A methionine sits in the middle of a helix near the end of the target chain, offering a flexible, greasy side chain among charged and polar neighbours. The target is a cobalt transporter from Clostridia, possibly just one domain of it, and the binder is a helical miniprotein of 86 residues. Every structure and every effect on binding described here is a computer model's plausible estimate, and none has been measured.

Target sequence: MHHDHEHEGCCHSHEEGHAHEHHHEHGCAACGGCNADPKAELKALMKYMVGHNASHANELAQLAAKLKDLGEDTAYEQIMLAVSDFEKGNMRLSTVLAAME

Starting binder sequence: NRRLERLKRILKRQLRIAKEELPDDEFLISTIKLVIAIAEKKEKNIENAEGSPEEIEKAQEKLVKILQDLIKRLDRMIARARAAAQ

Predicted starting complex, target first:
């Protein structure tokens, strides 16, 4: 049996206003992307942002620990409160993502 | 699904810890309740979904990974809140 290829994705539809990747990620030529999730790119971006925010929060905690070692206790305390705020915001985003799945 | 049941038990344990040890942390408590509600709703949606067995299994696995990540984030929040309460 021979598979027919989805030809260079011939169905790139070019859309004004939407951010679309113009590479062939789909669609099979015959049936089109009838199961495409219109929110998929937004969900992927939010997932990336949540992970990126968590990395920054960890870096801030490390910075705060260094400041504490240098005697800056007030700065340490305020930065650790900021880290907590980052984690709360990220948790809200993570629950939004979970609900949208 | 035995994995989903285990993860829900972990979330309920996290909720009990928050209520008993951190009763004034309204954000933490409400967030754990929300995660449990999301887990139960998604599990019910998967059970009612029409799809091939393979599609259903993929949806369940995706939910498991989501809940594992949320549980890890909640563990860190609980640990931080416990430290601040000392």
């Amino acid at each position: 049996m021979h598979h027919d290829h989805e030809h260079e994705g011939c169905c790139h539809s070019h859309e004004e206003g939407h951010a679309h990747e113009h590479h062939h990620e789909h669609g099979c030529a015959a049936c089109g992307g009838c199961n495409a999730d219109p929110k998929a790119e937004l969900k992927a971006l939010m997932k990336y942002m949540v992970g990126h925010n968590a990395s920054h929060a960890n870096e801030l905690a490390q910075l705060a620990a260094k400041l504490k070692d240098l005697g800056e206790d007030t700065a340490y305390e305020q930065i650790m409160l900021a880290v907590s705020d980052f984690e709360k915001g990220n948790m809200r985003l993570s629950t939004v993502l979970a609900a949208m799945e | 699904n035995r994995r989903l049941e285990r993860l829900k038990r972990i979330l309920k344990r996290q909720l009990r810890i928050a209520k008993e040890e951190l009763p004034d942390d309204e954000f933490l408590i409400s967030t754990i309740k929300l995660v449990i509600a999301i887990a139960e709703k998604k599990e019910k949606n998967i059970e009612n979904a029409e799809g091939s067995p393979e599609e259903i299994e993929k949806a369940q696995e995706k939910l498991v990974k989501i809940l594992q990540d949320l549980i890890k984030r909640l563990d860190r929040m609980i640990a931080r809140a416990r430290a601040a309460a000392q």

The methionine is Met91. Residues numbered 87 or higher always belong to the target, and lower numbers refer to the binder unless stated otherwise. The binder lays its second and third helices along the site. Thr31, Leu70, Arg73, Leu74 and Met77 surround Met91, and Arg73 also forms a hydrogen bond with Ser94. On one side, Phe27 rests against Lys88 and Arg92, and Arg80 forms a salt bridge with Glu87. On the other, Leu34, Ile38 and Ile66 cover the patch formed by Thr95, Ala98 and Ala99, while Lys42 and Lys62 reach the terminal Glu101. Each mutant is compared with the parent sequence, the most favourable design up to that point.

The first mutant has glycine in place of Val35 and serine in place of Arg73. Predicted binding is far weaker. In the parent, Val35 only grazes Met91 and Thr95, while Arg73 lies against Met91 and bonds to Ser94. The mutant cannot be placed reliably on the target, so there are no new contacts to read. Glycine tends to destabilize helices and serine has little of arginine's reach, so either could be responsible.

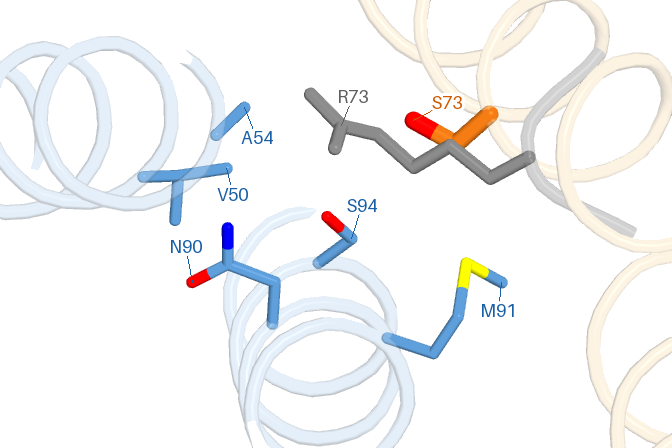
Serine in place of Arg73 near the target's Asn90, Met91 and Ser94, with the old side chain in gray, the new one in orange and target residues in blue. In every panel, a dashed line is a polar contact in that particular model; a bond that most other predictions lack is treated as absent in the text.

With leucine in place of Ile38 and valine in place of Lys42, computed binding drops sharply. Leucine keeps isoleucine's contact with Thr95 and Ala99 but misses Ala98. Lys42 had donated hydrogen bonds to the backbone of Ala99 and Glu101, whereas valine has no side-chain donor and just brushes Ala98. The binder probably loses much of its hold on the end of the target chain.

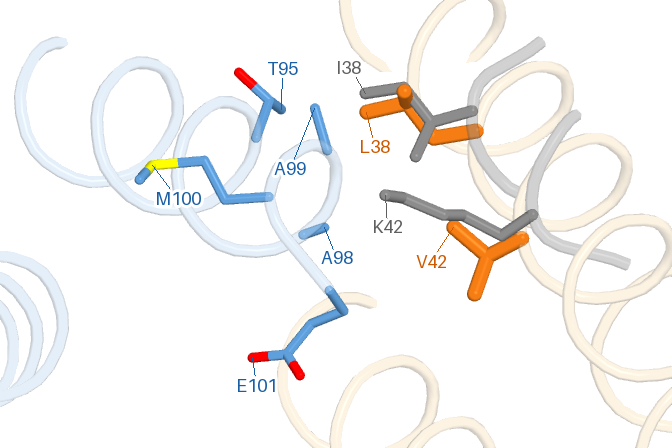
Leucine in place of Ile38 and valine in place of Lys42, with the target's Thr95, Ala98, Ala99 and Glu101.

Next come methionine in place of Leu34, phenylalanine in place of Leu74 and glutamine in place of Met77, and predicted binding is weaker. Each new residue keeps its predecessor's partner, Thr95 for position 34 and Met91 for the others. However, Thr31 and Leu70 lose Met91 and the salt bridge from Lys62 to Glu101 breaks, although Ile66 gains Leu97. A bulky ring and a polar amide may disturb the nonpolar fit around the methionine.

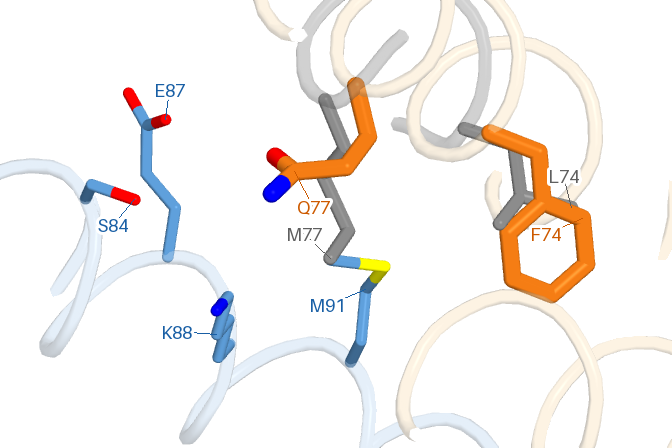
Glutamine in place of Met77 and phenylalanine in place of Leu74, with the target's Glu87, Lys88 and Met91.

Glutamine in place of Arg73, together with glutamate in place of Ala83, makes computed binding go up. Glutamine touches Met91 and bonds to Ser94 just as arginine does, and position 83 has no lasting contact in either form, so the contacts do not explain the gain. A shorter, neutral side chain may form the same bond at less cost in flexibility. This mutant becomes the parent sequence.

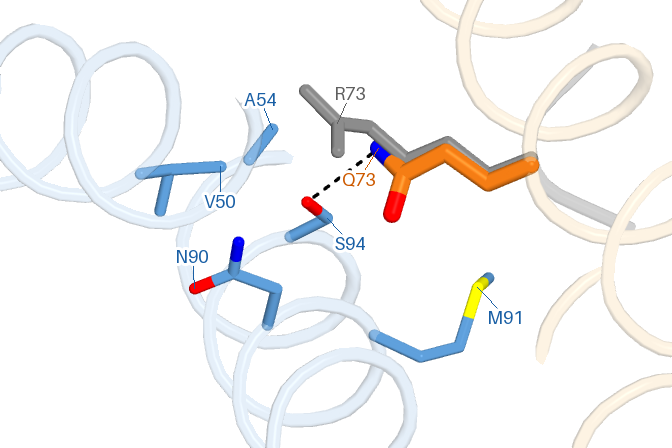
Glutamine in place of Arg73, with the target's Asn90, Met91 and Ser94.

The following mutant carries tyrosine in place of Phe27 and leucine in place of Val35. Its predicted binding is much weaker. Tyrosine stays against Lys88 and Arg92 and adds a hydrogen bond to the Lys88 backbone. Leucine makes firmer contact with Thr95, and Met77 gains Lys88. Meanwhile Ile38 loses Thr95 and Leu70 loses Met91, which suggests that the larger side chains gain their contacts by unseating others.

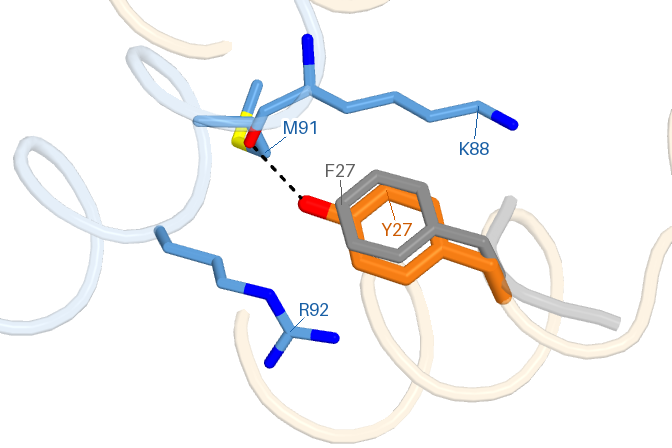
Tyrosine in place of Phe27, with the target's Lys88, Met91 and Arg92.

With alanine in place of Val64 and leucine in place of Met77, predicted binding is stronger. Position 64 stays out of the interface. Methionine at 77 touched only Met91, but leucine also meets Glu87 and Lys88, whose side chains have nonpolar stems beneath their charged tips. This broader fit is the likely benefit, even though Ile38 lets go of Thr95. Both mutations join the parent sequence.

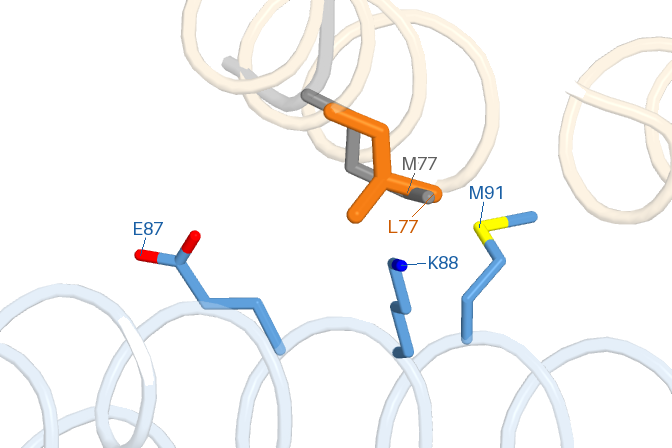
Leucine in place of Met77, with the target's Glu87, Lys88 and Met91.

Serine in place of Thr31, glutamine in place of Leu34 and threonine in place of Arg76 are tested together, and computed binding goes up. Ser31 and Gln34 only skim Met91 and Thr95, respectively, where the old residues sat firmly. Thr76 still touches Glu87 but lacks the salt bridge that arginine makes in the parent. Gln73 also loses Met91, while Phe27 gains it. Perhaps the smaller residue at 31 lets the ring settle in, but the contacts hardly account for the gain. All three mutations are carried forward.

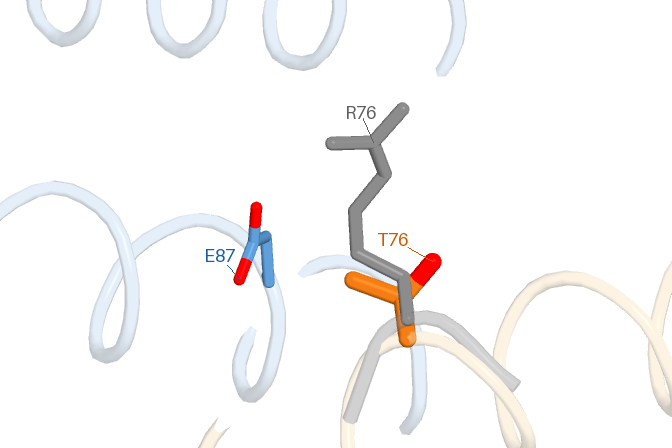
Threonine in place of Arg76, with the target's Glu87.

Tyrosine in place of Ile38 and histidine in place of Leu77 give far weaker predicted binding. No dependable arrangement of the complex emerges. In the parent, Ile38 lies on Ala98 and Ala99, and Leu77 spans Glu87, Lys88 and Met91. Rigid rings bearing polar atoms may fit poorly where compact hydrocarbon side chains sat.

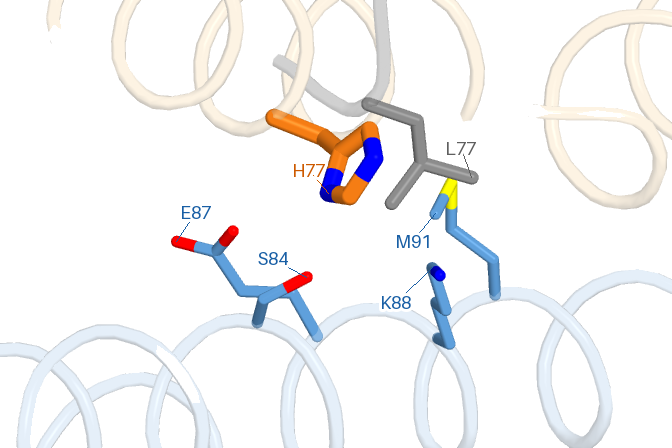
Histidine in place of Leu77, with the target's Glu87, Lys88 and Met91.

Another mutant combines arginine in place of Lys62, methionine in place of Leu70 and leucine in place of Gln73. Computed binding goes down steeply. Arginine preserves the salt bridge to Glu101. Met70 stays on Ser94 but leaves Met91 for Thr95 and Ala98. Leu73 and Ser31 now touch Met91, but leucine cannot replace glutamine's hydrogen bond to Ser94. The changes at 70 and 73 are therefore the likelier causes.

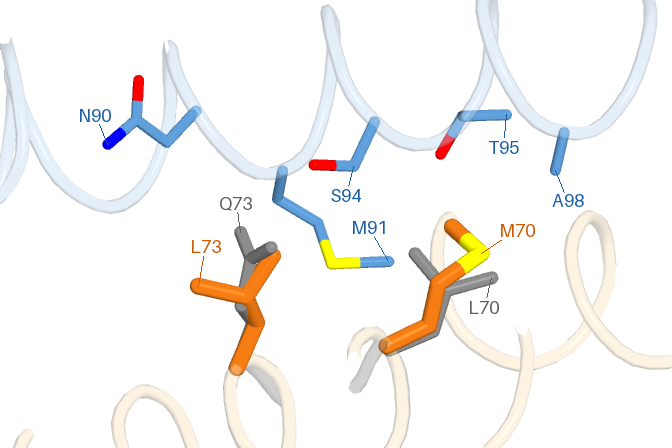
Methionine in place of Leu70 and leucine in place of Gln73, with the target's Met91, Ser94, Thr95 and Ala98.

With phenylalanine in place of Leu70 and lysine in place of Arg82, predicted binding is much weaker. Position 82 has no regular partner on the target. The ring at 70 keeps Met91 and Ser94 and extends to Thr95 and Ala98, while Ser31 and Gln34 sit more firmly on Met91 and Thr95. Yet Ile38 and Lys42 both lose Ala99, and the lysine bonds to the Ala98 backbone instead. Extra bulk in the middle seems to displace the contacts at the end of the site.

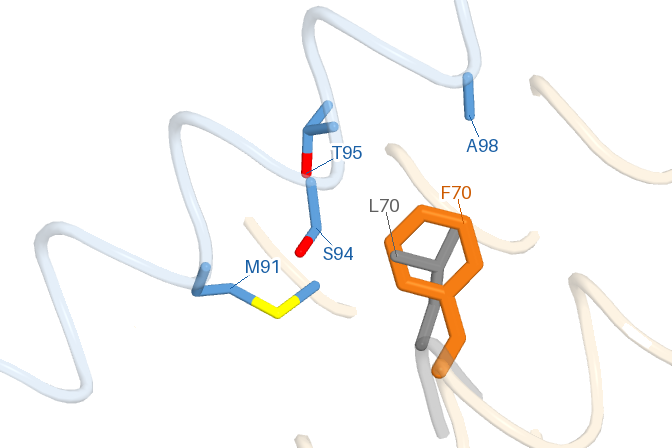
Phenylalanine in place of Leu70, with the target's Met91, Ser94, Thr95 and Ala98.

Tryptophan in place of Phe27, paired with valine in place of Ile66, lowers computed binding. Tryptophan covers Lys88, Met91 and Arg92 as phenylalanine does, and Gln73 gains contact with Met91, including a bond to its backbone. Valine, one carbon shorter than isoleucine, keeps Ala98 but no longer reaches Glu101. That is the visible loss, though the larger ring may also carry a cost.

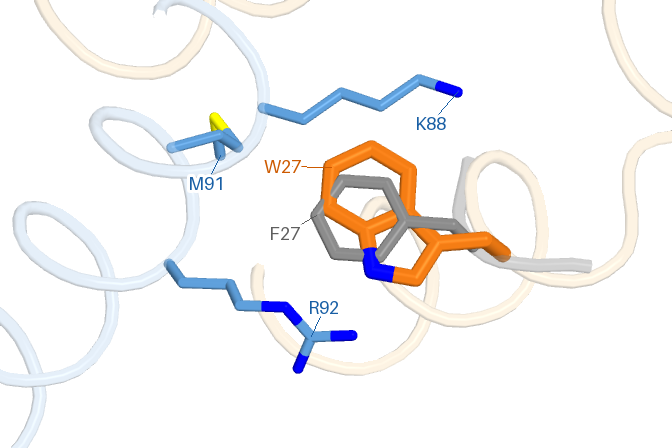
Tryptophan in place of Phe27, with the target's Lys88, Met91 and Arg92.

Arginine in place of Lys62 and isoleucine in place of Leu74 leave predicted binding about the same. The positive charge still pairs with Glu101, a branched hydrocarbon still meets Met91, and Gln73 adds a bond to the Met91 backbone. Both swaps conserve the chemistry and appear tolerated, but neither is kept.

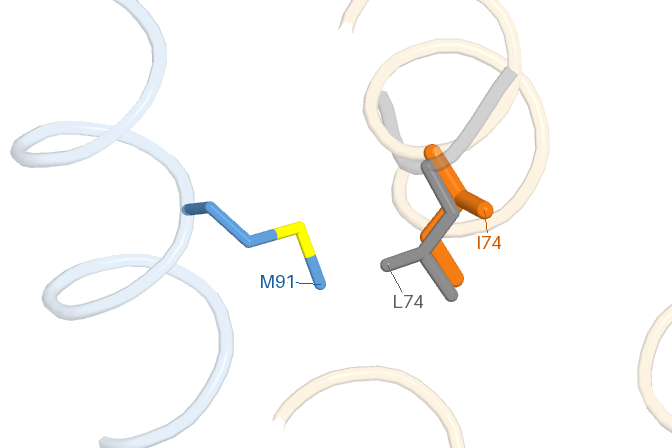
Isoleucine in place of Leu74, with the target's Met91.

The next pair is methionine in place of Phe27 and valine in place of Gln73. Here computed binding falls a long way. Met27 retains Lys88 and Arg92 but loses Met91, and Val73 touches Met91 at the expense of the bond to Ser94. Asp25 forms a new salt bridge with Lys88, which apparently cannot make up for losing the flat ring and the amide.

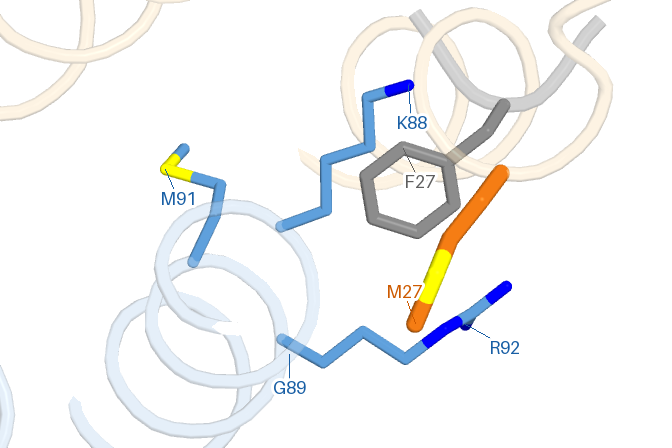
Methionine in place of Phe27, with the target's Lys88, Met91 and Arg92.

With alanine in place of Leu7, arginine in place of Gln34 and serine in place of Lys44, predicted binding is essentially unchanged. Positions 7 and 44 make no sustained contact, and arginine, like glutamine, only brushes Thr95. Such marginal contact probably leaves room for different polar side chains. The parent sequence is retained.

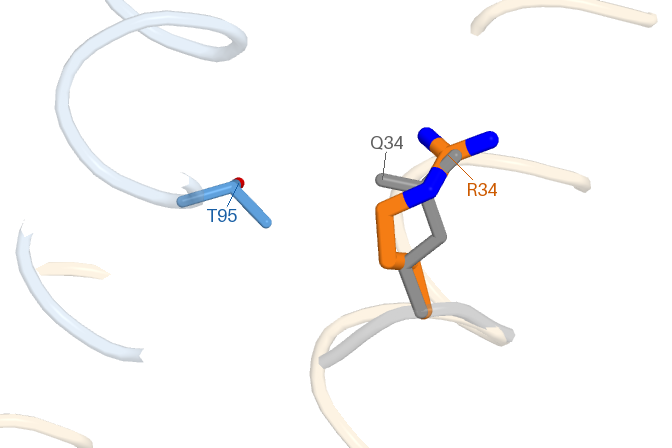
Arginine in place of Gln34, with the target's Thr95.

Leucine in place of Phe27, serine in place of Asp69 and isoleucine in place of Gln73 make predicted binding far weaker. The model finds no trustworthy placement for this binder. Asp69 merely grazes Ser94 in the parent, so suspicion falls mainly on the other mutations, which again remove the ring beside Met91 and the hydrogen-bonding partner of Ser94.

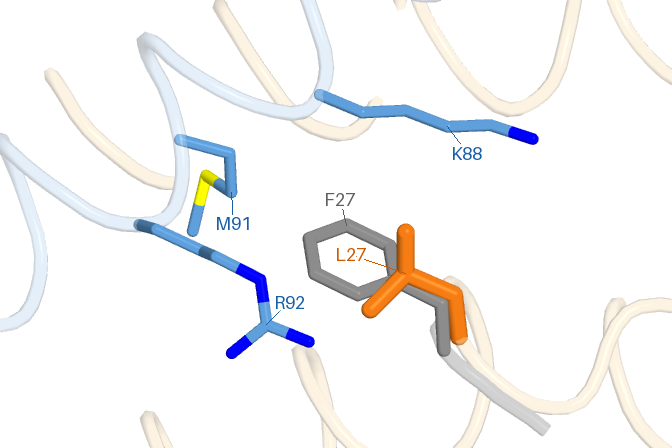
Leucine in place of Phe27, with the target's Lys88, Met91 and Arg92.

A further mutant has histidine in place of Phe27, valine in place of Leu74 and methionine in place of Leu77. Computed binding goes down by a wide margin. The binder shifts on the target. His27 touches Lys88 and bonds to Arg92, and Val74 keeps Met91, but positions 27, 70 and 77 all lose the methionine. Lys62 also parts from Glu101. New contacts from Asp25, Ser31 and Gln34 seem a poor exchange for the nonpolar enclosure of Met91.

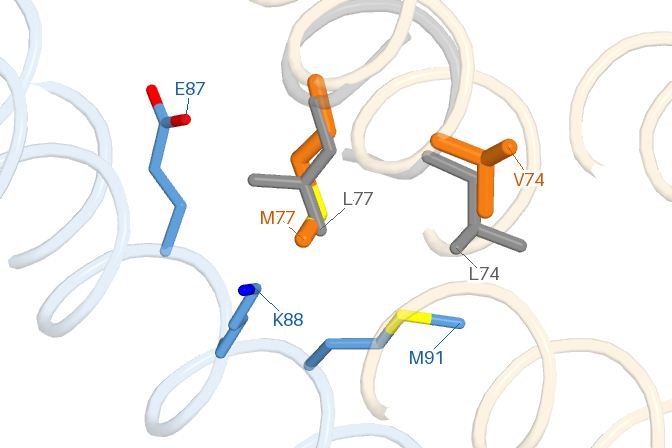
Methionine in place of Leu77 and valine in place of Leu74, with the old binder superimposed on the new pose beside the target's Glu87, Lys88 and Met91.

With proline in place of Leu70 and isoleucine in place of Thr76, computed binding holds roughly level. Proline only skims Met91, Ser94 and Ala98, and Ile76 keeps Glu87. Ser31 and Gln73 close in on Met91, but the Gln73 bond to Ser94 and the Lys62 salt bridge disappear. Since proline also tends to disrupt helices, the result is hard to explain, though it suggests that neither polar contact is indispensable. The mutations are not adopted.

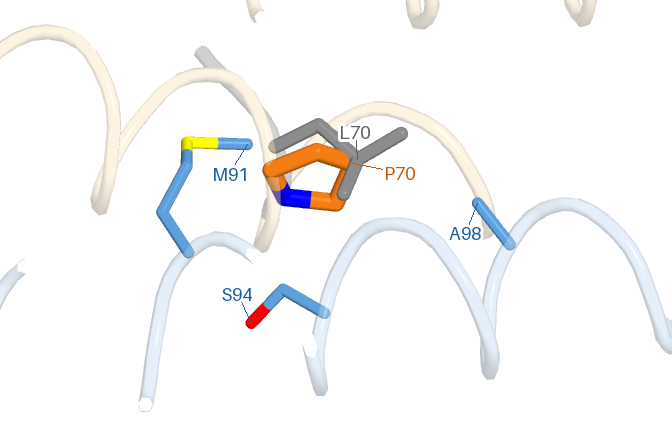
Proline in place of Leu70, with the old binder superimposed on the new pose beside the target's Met91, Ser94 and Ala98.

Methionine in place of Phe27, arginine in place of Gln73 and isoleucine in place of Leu74 together give much weaker predicted binding. Arg73 bonds to Ser94, and both it and Ile74 touch Met91. Asp25 pairs with Lys88, Lys62 lies closer against Glu101, and binder Arg80 meets target Met80. As before, however, Met27 misses Met91. With the Ser94 bond intact and Ile74 tolerated earlier, the missing ring is the leading suspect, though the return to arginine may contribute.

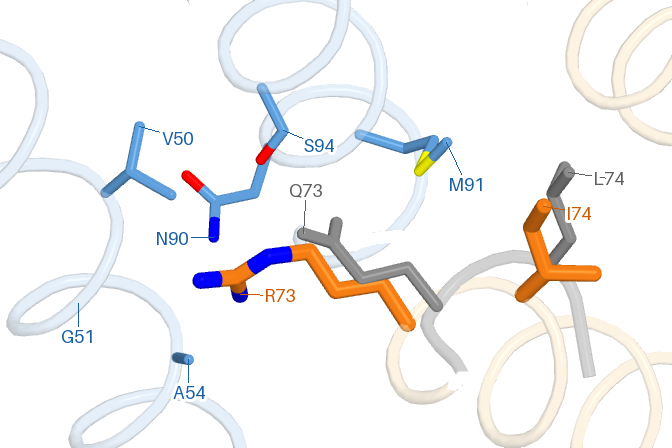
Arginine in place of Gln73 and isoleucine in place of Leu74, with the target's Asn90, Met91 and Ser94.

With threonine in place of Ile66 and glutamine in place of Leu77, computed binding goes down. Threonine, like valine before it, keeps Ala98 but falls short of Glu101. Glutamine keeps Met91 but gives up Glu87 and Lys88. Both mutations reduce nonpolar coverage, and either may account for the decline.

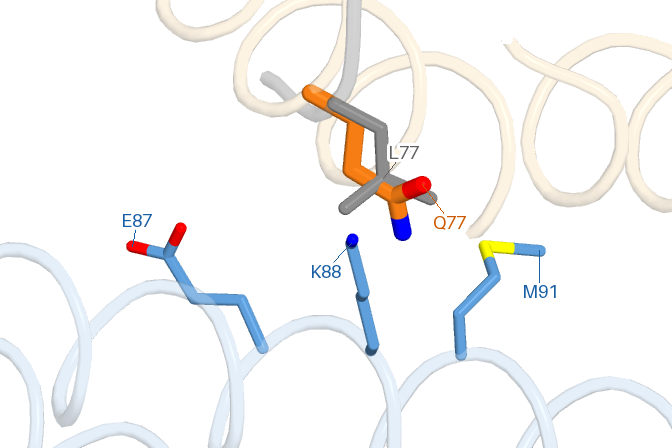
Glutamine in place of Leu77, with the target's Glu87, Lys88 and Met91.

The best design overall is thus the standing parent sequence, which differs from the start by Ser31, Gln34, Ala64, Gln73, Thr76, Leu77 and Glu83. Its interface is modelled with confidence, and its predicted binding is far stronger than that of the starting binder.

Final binder sequence: NRRLERLKRILKRQLRIAKEELPDDEFLISSIKQVIAIAEKKEKNIENAEGSPEEIEKAQEKLAKILQDLIKQLDTLIARAREAAQ

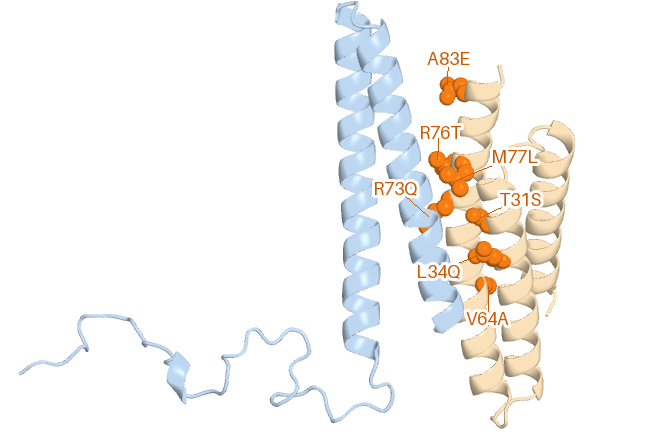
The whole final complex, with the target in pale blue, the binder in pale orange and the side chains that differ from the start as orange spheres.

Because mutations always come in groups, the preferences at single positions remain inferences. The predictions favour a close nonpolar fit around the target's Met91: phenylalanine at binder position 27, leucine at 70, leucine or isoleucine at 74, and leucine at 77, where it also covers Glu87 and Lys88. Beside Ser94, they favour glutamine at 73. Toward the end of the target chain, they favour isoleucines at 38 and 66 over the alanine patch, with Lys42 bonding to the backbone. Positive charges at 62 and 80 complement Glu101 and Glu87, while positions 31, 34 and 76 can accept polar residues.

Mutants fare worse in the predictions when they replace Phe27, Val35, Ile38 or Lys42, put methionine or phenylalanine at 70, shorten 66, make 73 hydrophobic or make 77 polar. Extra contacts are no guarantee of stronger computed binding, and this target appears to reward side chains that fit without unseating their neighbours.